Scientist: The target is molybdopterin converting factor subunit 1 from a Thermoplasmatota archaeon: MSEESEVLVKFFASARDIVGKKDLKMEIQQNWKVEDVLETIFKKYPELEEMEDQLLISVNKDRTKKNEVLKDGDEIAVMPPVTGG

The starting nanobody, numbered sequentially along its chain, is: QVQLVESGGGLVRTGGSLRLSCAASGSISSDHRMKWYRQAPGLQREWIATIYSDGDTVYASSVEGRFTGSRENEETVYLYLNNLEPEDTAVYYCEVRDKGVSESYWGQGTQVTVSS

Colleague: All structures and binding effects here are computed rather than measured.

Scientist: In the binder, D56 in CDR2 packs against target K43 and forms a salt bridge with it, while R97 in CDR3 bridges to target E52 and D53. Tell me whether D56K with R97N affects binding.

Colleague: It seems to: predicted binding weakens sharply, and no reliable complex emerges. D56K puts a positive charge beside a lysine, and R97N removes one from an acidic patch. Either could be responsible. The starting design remains the baseline.

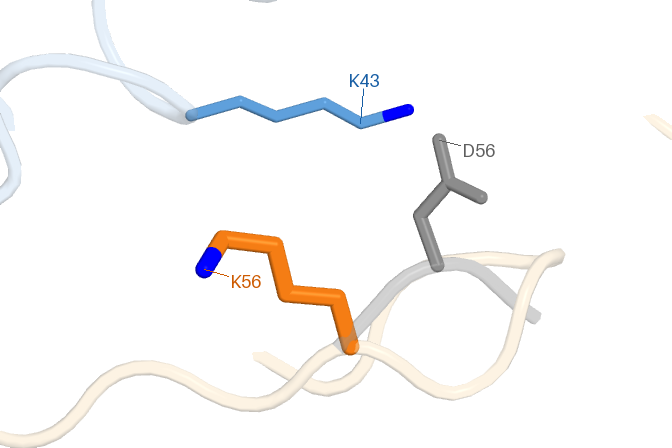
D56K beside target K43, with the old side chain gray, the new one orange and target residues blue, as in all the close-ups. Dashes in these pictures mark polar contacts in a single prediction; the text goes by what most predictions agree on, which may be fewer bonds.

Scientist: R97Q replaces that same arginine, and G100P changes a CDR3 glycine that only grazes target E35. How does this variant compare with the baseline?

Colleague: Its predicted affinity falls far short, with no dependable placement on the target. Glutamine cannot form salt bridges, and proline may force the loop out of shape.

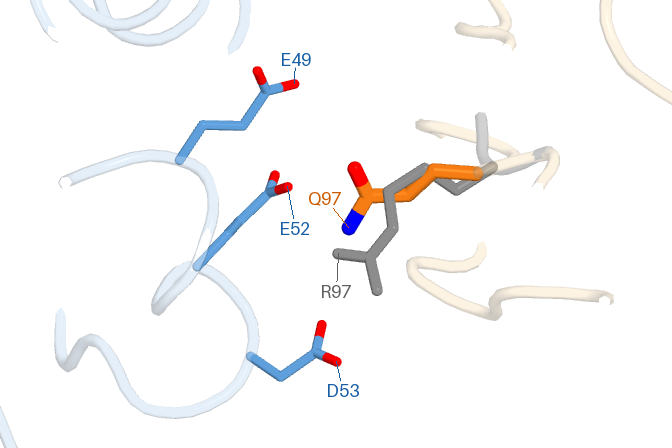
R97Q near target E49, E52 and D53, with the variant laid onto the earlier pose.

Scientist: R33 in CDR1 bridges to target E49 and E52. Y52 in CDR2 rests on target E39 and K43 and hydrogen-bonds to E49. Does R33Q with Y52R leave binding unchanged?

Colleague: No, predicted binding drops steeply and the pose becomes uncertain. The pair removes two salt bridges and swaps an aromatic ring for a positive charge near K43. Their effects can't be separated.

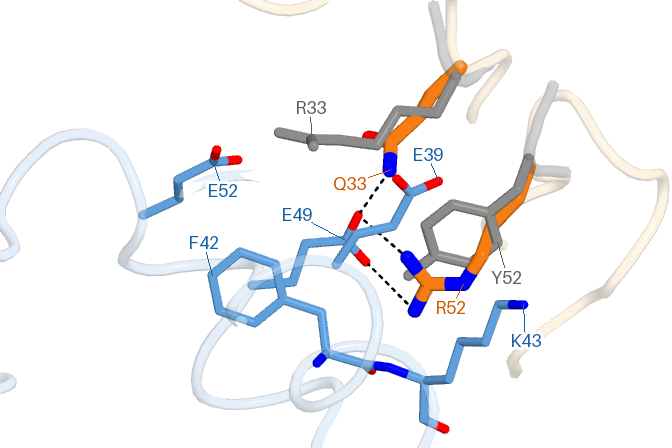
Y52R and R33Q with target E39, F42, K43, E49 and E52.

Scientist: S102 in CDR3 just brushes target D53. Would S102D be a step backward?

Colleague: No, in the predictions it is more like standing still. The aspartate makes no lasting contact, so its charge probably stays clear of the acidic surface. The baseline keeps serine.

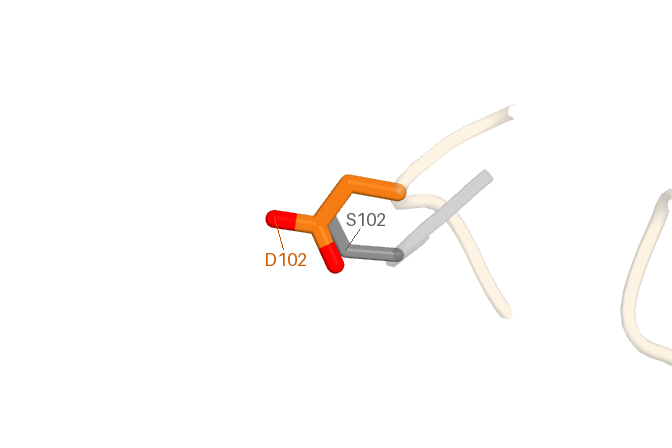
S102D, with the old binder laid onto the new pose and no target residue close enough to draw.

Scientist: V58 in CDR2 packs against target K43 and P46, while E103 in CDR3 has no regular partner. Is V58T with E103R better, worse or the same?

Colleague: Better, by prediction, and both mutations enter the baseline. Threonine is about the size of valine and keeps the packing, while its hydroxyl adds a hydrogen bond to target E49. Binder R33 now also leans on target E39, though binder D31 comes near that like charge. R103 makes no steady contact but may suit an acidic target electrostatically, so the credit could be shared.

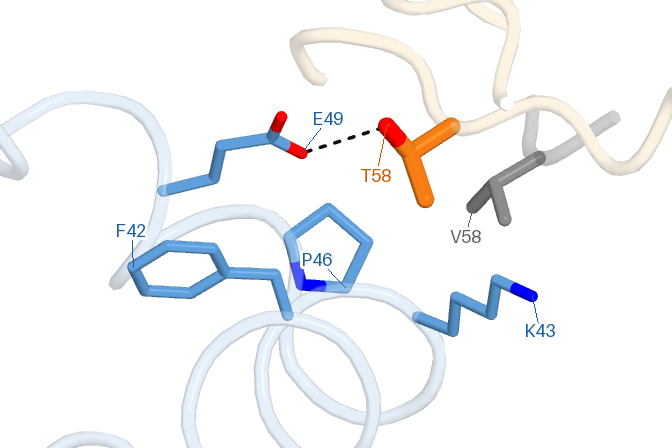
V58T with target F42, K43, P46 and E49.

Scientist: Characterise the effect of T58W, which replaces that threonine against target K43, P46 and E49.

Colleague: Very unfavourable: predicted binding suffers, and the binder finds no convincing position. Tryptophan loses the hydroxyl and is probably too bulky for the site.

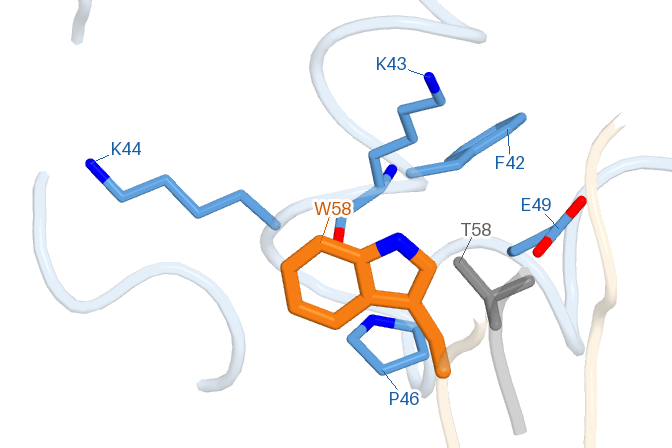
T58W with target F42, K43, K44, P46 and E49.

Scientist: D54 in CDR2 forms another salt bridge with target K43. Tell me whether D54W affects binding.

Colleague: It seems to: modelled binding is far weaker, without a trustworthy pose. This single mutation suggests that the site needs the charge pairing, cannot accommodate a large ring, or both.

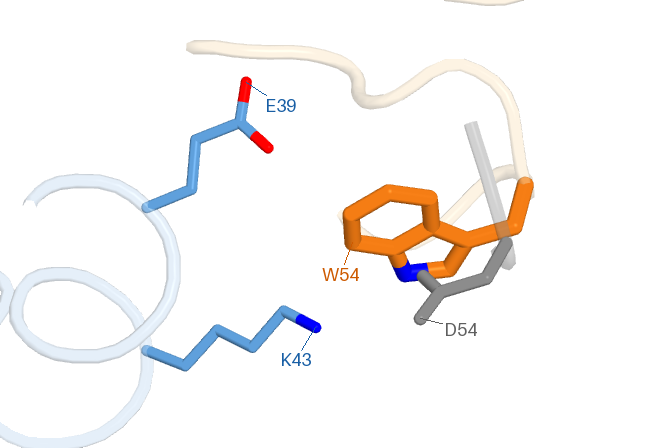
D54W with target E39 and K43.

Scientist: T58I replaces the threonine bonded to target E49. K99R changes a CDR3 lysine that lies against target E35 and E39 and bridges to D36 and E39. How does the pair compare with the baseline?

Colleague: It falls well short in predicted affinity, and its placement is unresolved. Isoleucine cannot make the hydrogen bond. Arginine keeps the charge with a broader tip, but whether that matters is unclear from this pair.

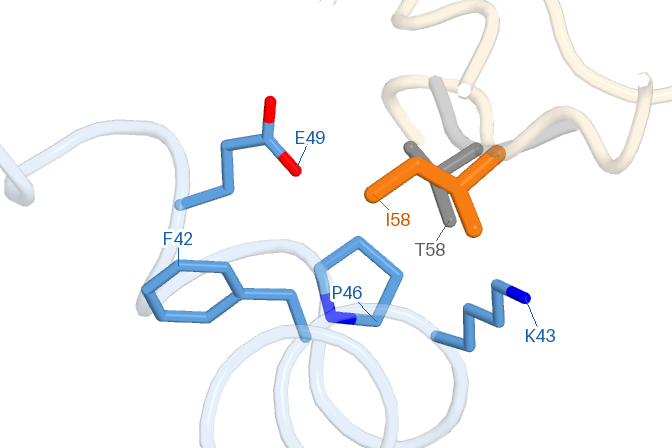
T58I with target F42, K43, P46 and E49.

Scientist: Neither M34 in CDR1 nor G100 in CDR3 now touches the target consistently. Does M34W with G100A leave binding unchanged?

Colleague: No, predicted binding goes up, and both join the baseline. Neither new residue makes steady contact, but the interface shifts. Binder K35 gains a salt bridge to target E49, binder R97 gains one to E35, and framework A60 settles against E50. Binder R33 loses its bridge to E49 and its packing on E39, and binder D31 is no longer close to E39's like charge. Tryptophan may repack the nanobody's interior and alanine may stiffen the loop, but neither is tested alone.

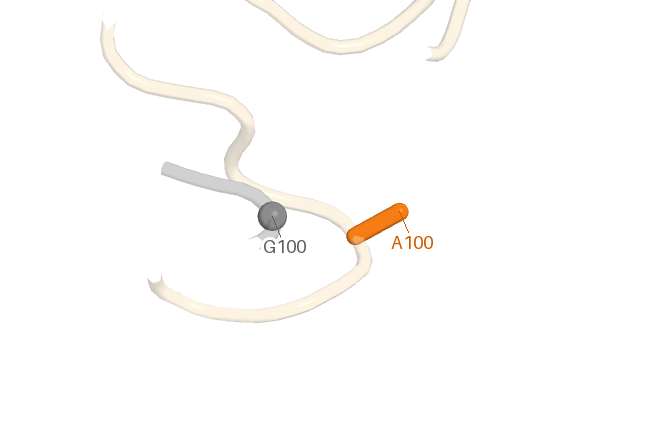
G100A, with no target residue close enough to draw.

Scientist: T50 in CDR2 hydrogen-bonds to target E49, and binder D56 still pairs with K43. Would T50E with D56S be a step backward?

Colleague: Yes, predicted binding worsens greatly, and no clear binding mode remains. A glutamate facing E49 probably replaces a hydrogen bond with repulsion. Serine also gives up the salt bridge and offers little packing.

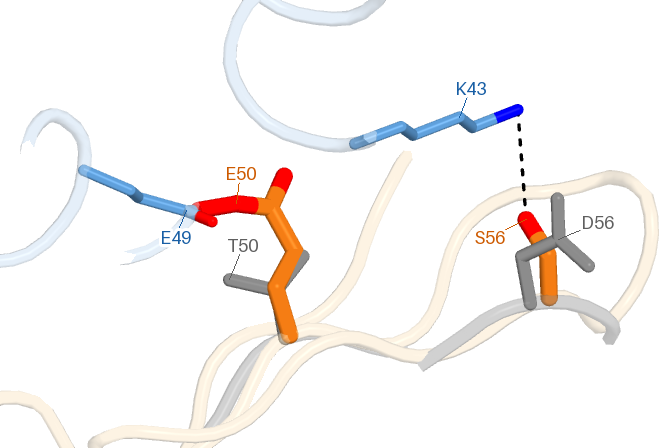
T50E and D56S with target K43 and E49.

Scientist: Binder T50 and Y52 both hydrogen-bond to target E49, and the tyrosine also rests on E39 and K43. Is T50V with Y52F better, worse or the same?

Colleague: Much worse, by prediction, with the pose in doubt. These mutations roughly preserve shape but each removes a hydroxyl, which suggests that E49 needs at least one of those donors.

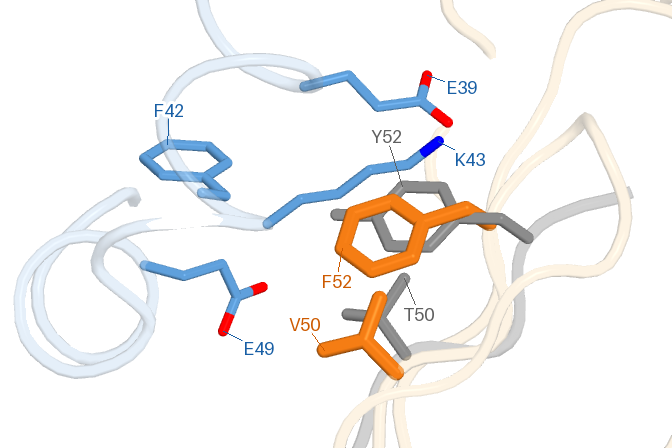
Y52F and T50V with target E39, F42, K43 and E49.

Scientist: Binder D54 bridges to target K43, while T58 now packs against P46 and bonds to E49. Characterise the effect of D54W with T58Y.

Colleague: Strongly unfavourable: computed binding suffers, and the complex is poorly defined. D54W was already damaging alone, so this says little about tyrosine, though its hydroxyl would sit much farther out than threonine's.

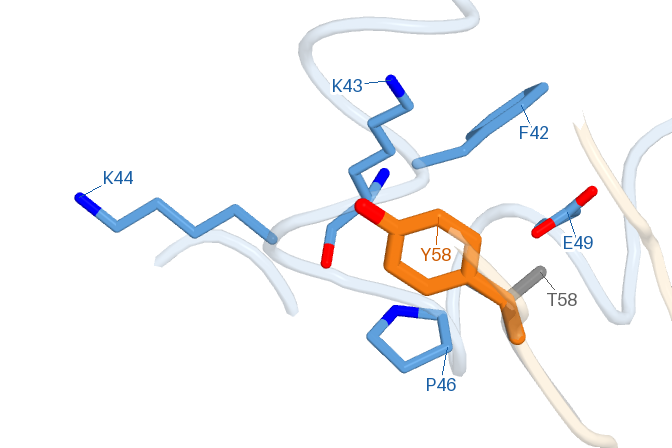
T58Y near target F42, K43, K44, P46 and E49, with the variant laid onto the earlier pose.

Scientist: T58V restores the original residue at that position next to target P46 and E49. Tell me whether it affects binding.

Colleague: It seems to: predicted binding weakens greatly. Valine packs against target K43 and P46, but the hydrogen bond to E49 is gone. Because the shapes are so similar, this is good evidence that the hydroxyl matters in this baseline.

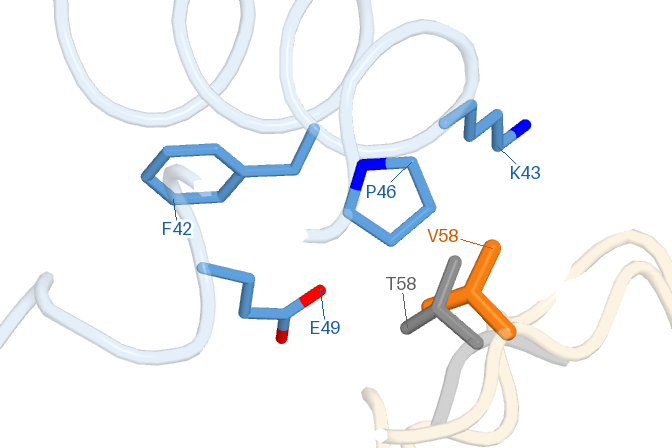
T58V with target F42, K43, P46 and E49.

Scientist: D56F replaces the aspartate paired with target K43, and T58I again replaces the threonine bonded to E49. How does this variant compare with the baseline?

Colleague: Its predicted affinity falls far short. F56 lies against K43, and I58 against target F42, P46 and E49, but the salt bridge and hydrogen bond are lost. Given T58V, the missing hydroxyl could be enough to explain it, so phenylalanine can't be judged separately.

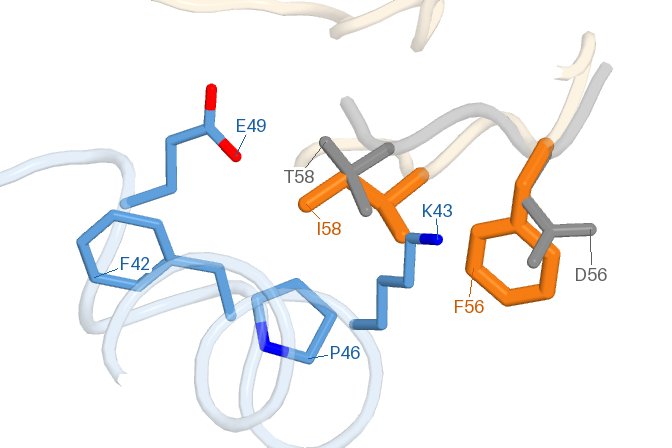
T58I and D56F with target F42, K43, P46 and E49.

Scientist: Binder R33 now only skims target E39, while Y52 keeps its contacts with E39, K43 and E49. Does R33S with Y52D leave binding unchanged?

Colleague: No, predicted binding goes down a long way, and no credible pose is found. Y52D is the likelier cause, since it removes the ring and hydroxyl and puts a negative charge near two glutamates. Losing the arginine's charge may contribute too.

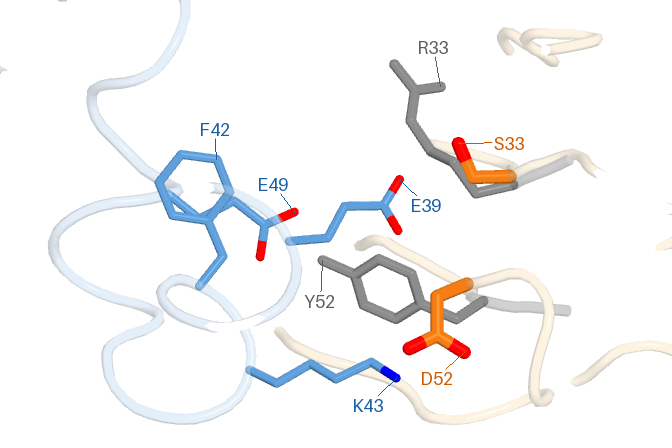
Y52D and R33S near target E39, F42, K43 and E49, with the variant laid onto the earlier pose.

Scientist: Binder D56 both packs against target K43 and forms a salt bridge with it. Would D56V alone be a step backward?

Colleague: No, it is a predicted step forward and becomes the baseline. Valine loses the bridge but keeps the packing. It may suit the lysine's hydrocarbon stem while binder D54 pairs with the charged tip, and it removes a negative charge facing an acidic target. The earlier replacements at 56 all came with other mutations that could explain their losses.

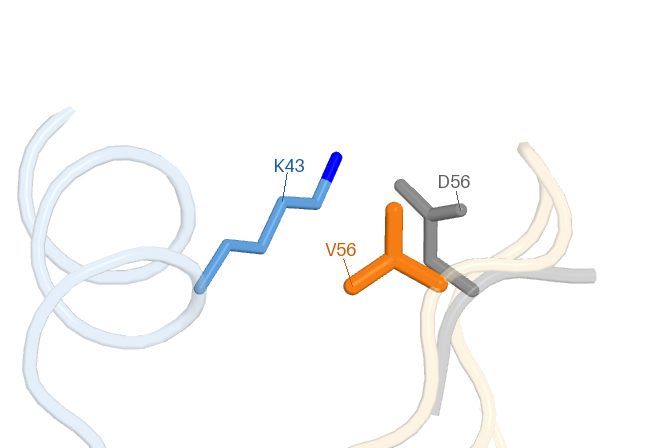
D56V with target K43.

Scientist: Which design is best overall?

Colleague: That last variant, which carries M34W, D56V, V58T, G100A and E103R. It has a confidently modelled interface and is predicted to bind far better than the starting design: QVQLVESGGGLVRTGGSLRLSCAASGSISSDHRWKWYRQAPGLQREWIATIYSDGVTTYASSVEGRFTGSRENEETVYLYLNNLEPEDTAVYYCEVRDKAVSRSYWGQGTQVTVSS

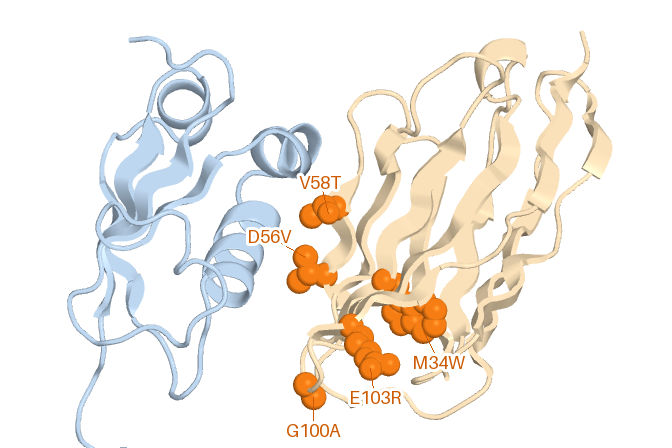
The final complex, with the target pale blue, the binder pale orange and the side chains that differ from the start as orange spheres.

Scientist: So what does this target want from a binder?

Colleague: The predictions favour hydrogen-bond donors and positive charges against its acidic helical surface. Target E49 is central, taking hydrogen bonds from binder T50, Y52 and T58. The evidence is cleanest at 58, where small, hydroxyl-bearing threonine also packs against target P46. Around target K43, they favour the ring of binder Y52, an aspartate at 54 and a compact hydrophobic valine at 56.

On the positive side, binder K35 pairs with target E49 and E52, R97 with E35, and K99 with D36 and E39, although none is tested alone. Binder W47 packs against target E49 and E50, S61 makes a backbone hydrogen bond with E50, and S102 bonds to K33. Positions 34, 100 and 103 may help indirectly.

The predictions argue against tryptophan at 54 or 58 and against stripping hydroxyls from around E49. Less directly, since those mutations came in pairs, they also discourage acidic residues at 50 or 52 and removing the positive charge at 97.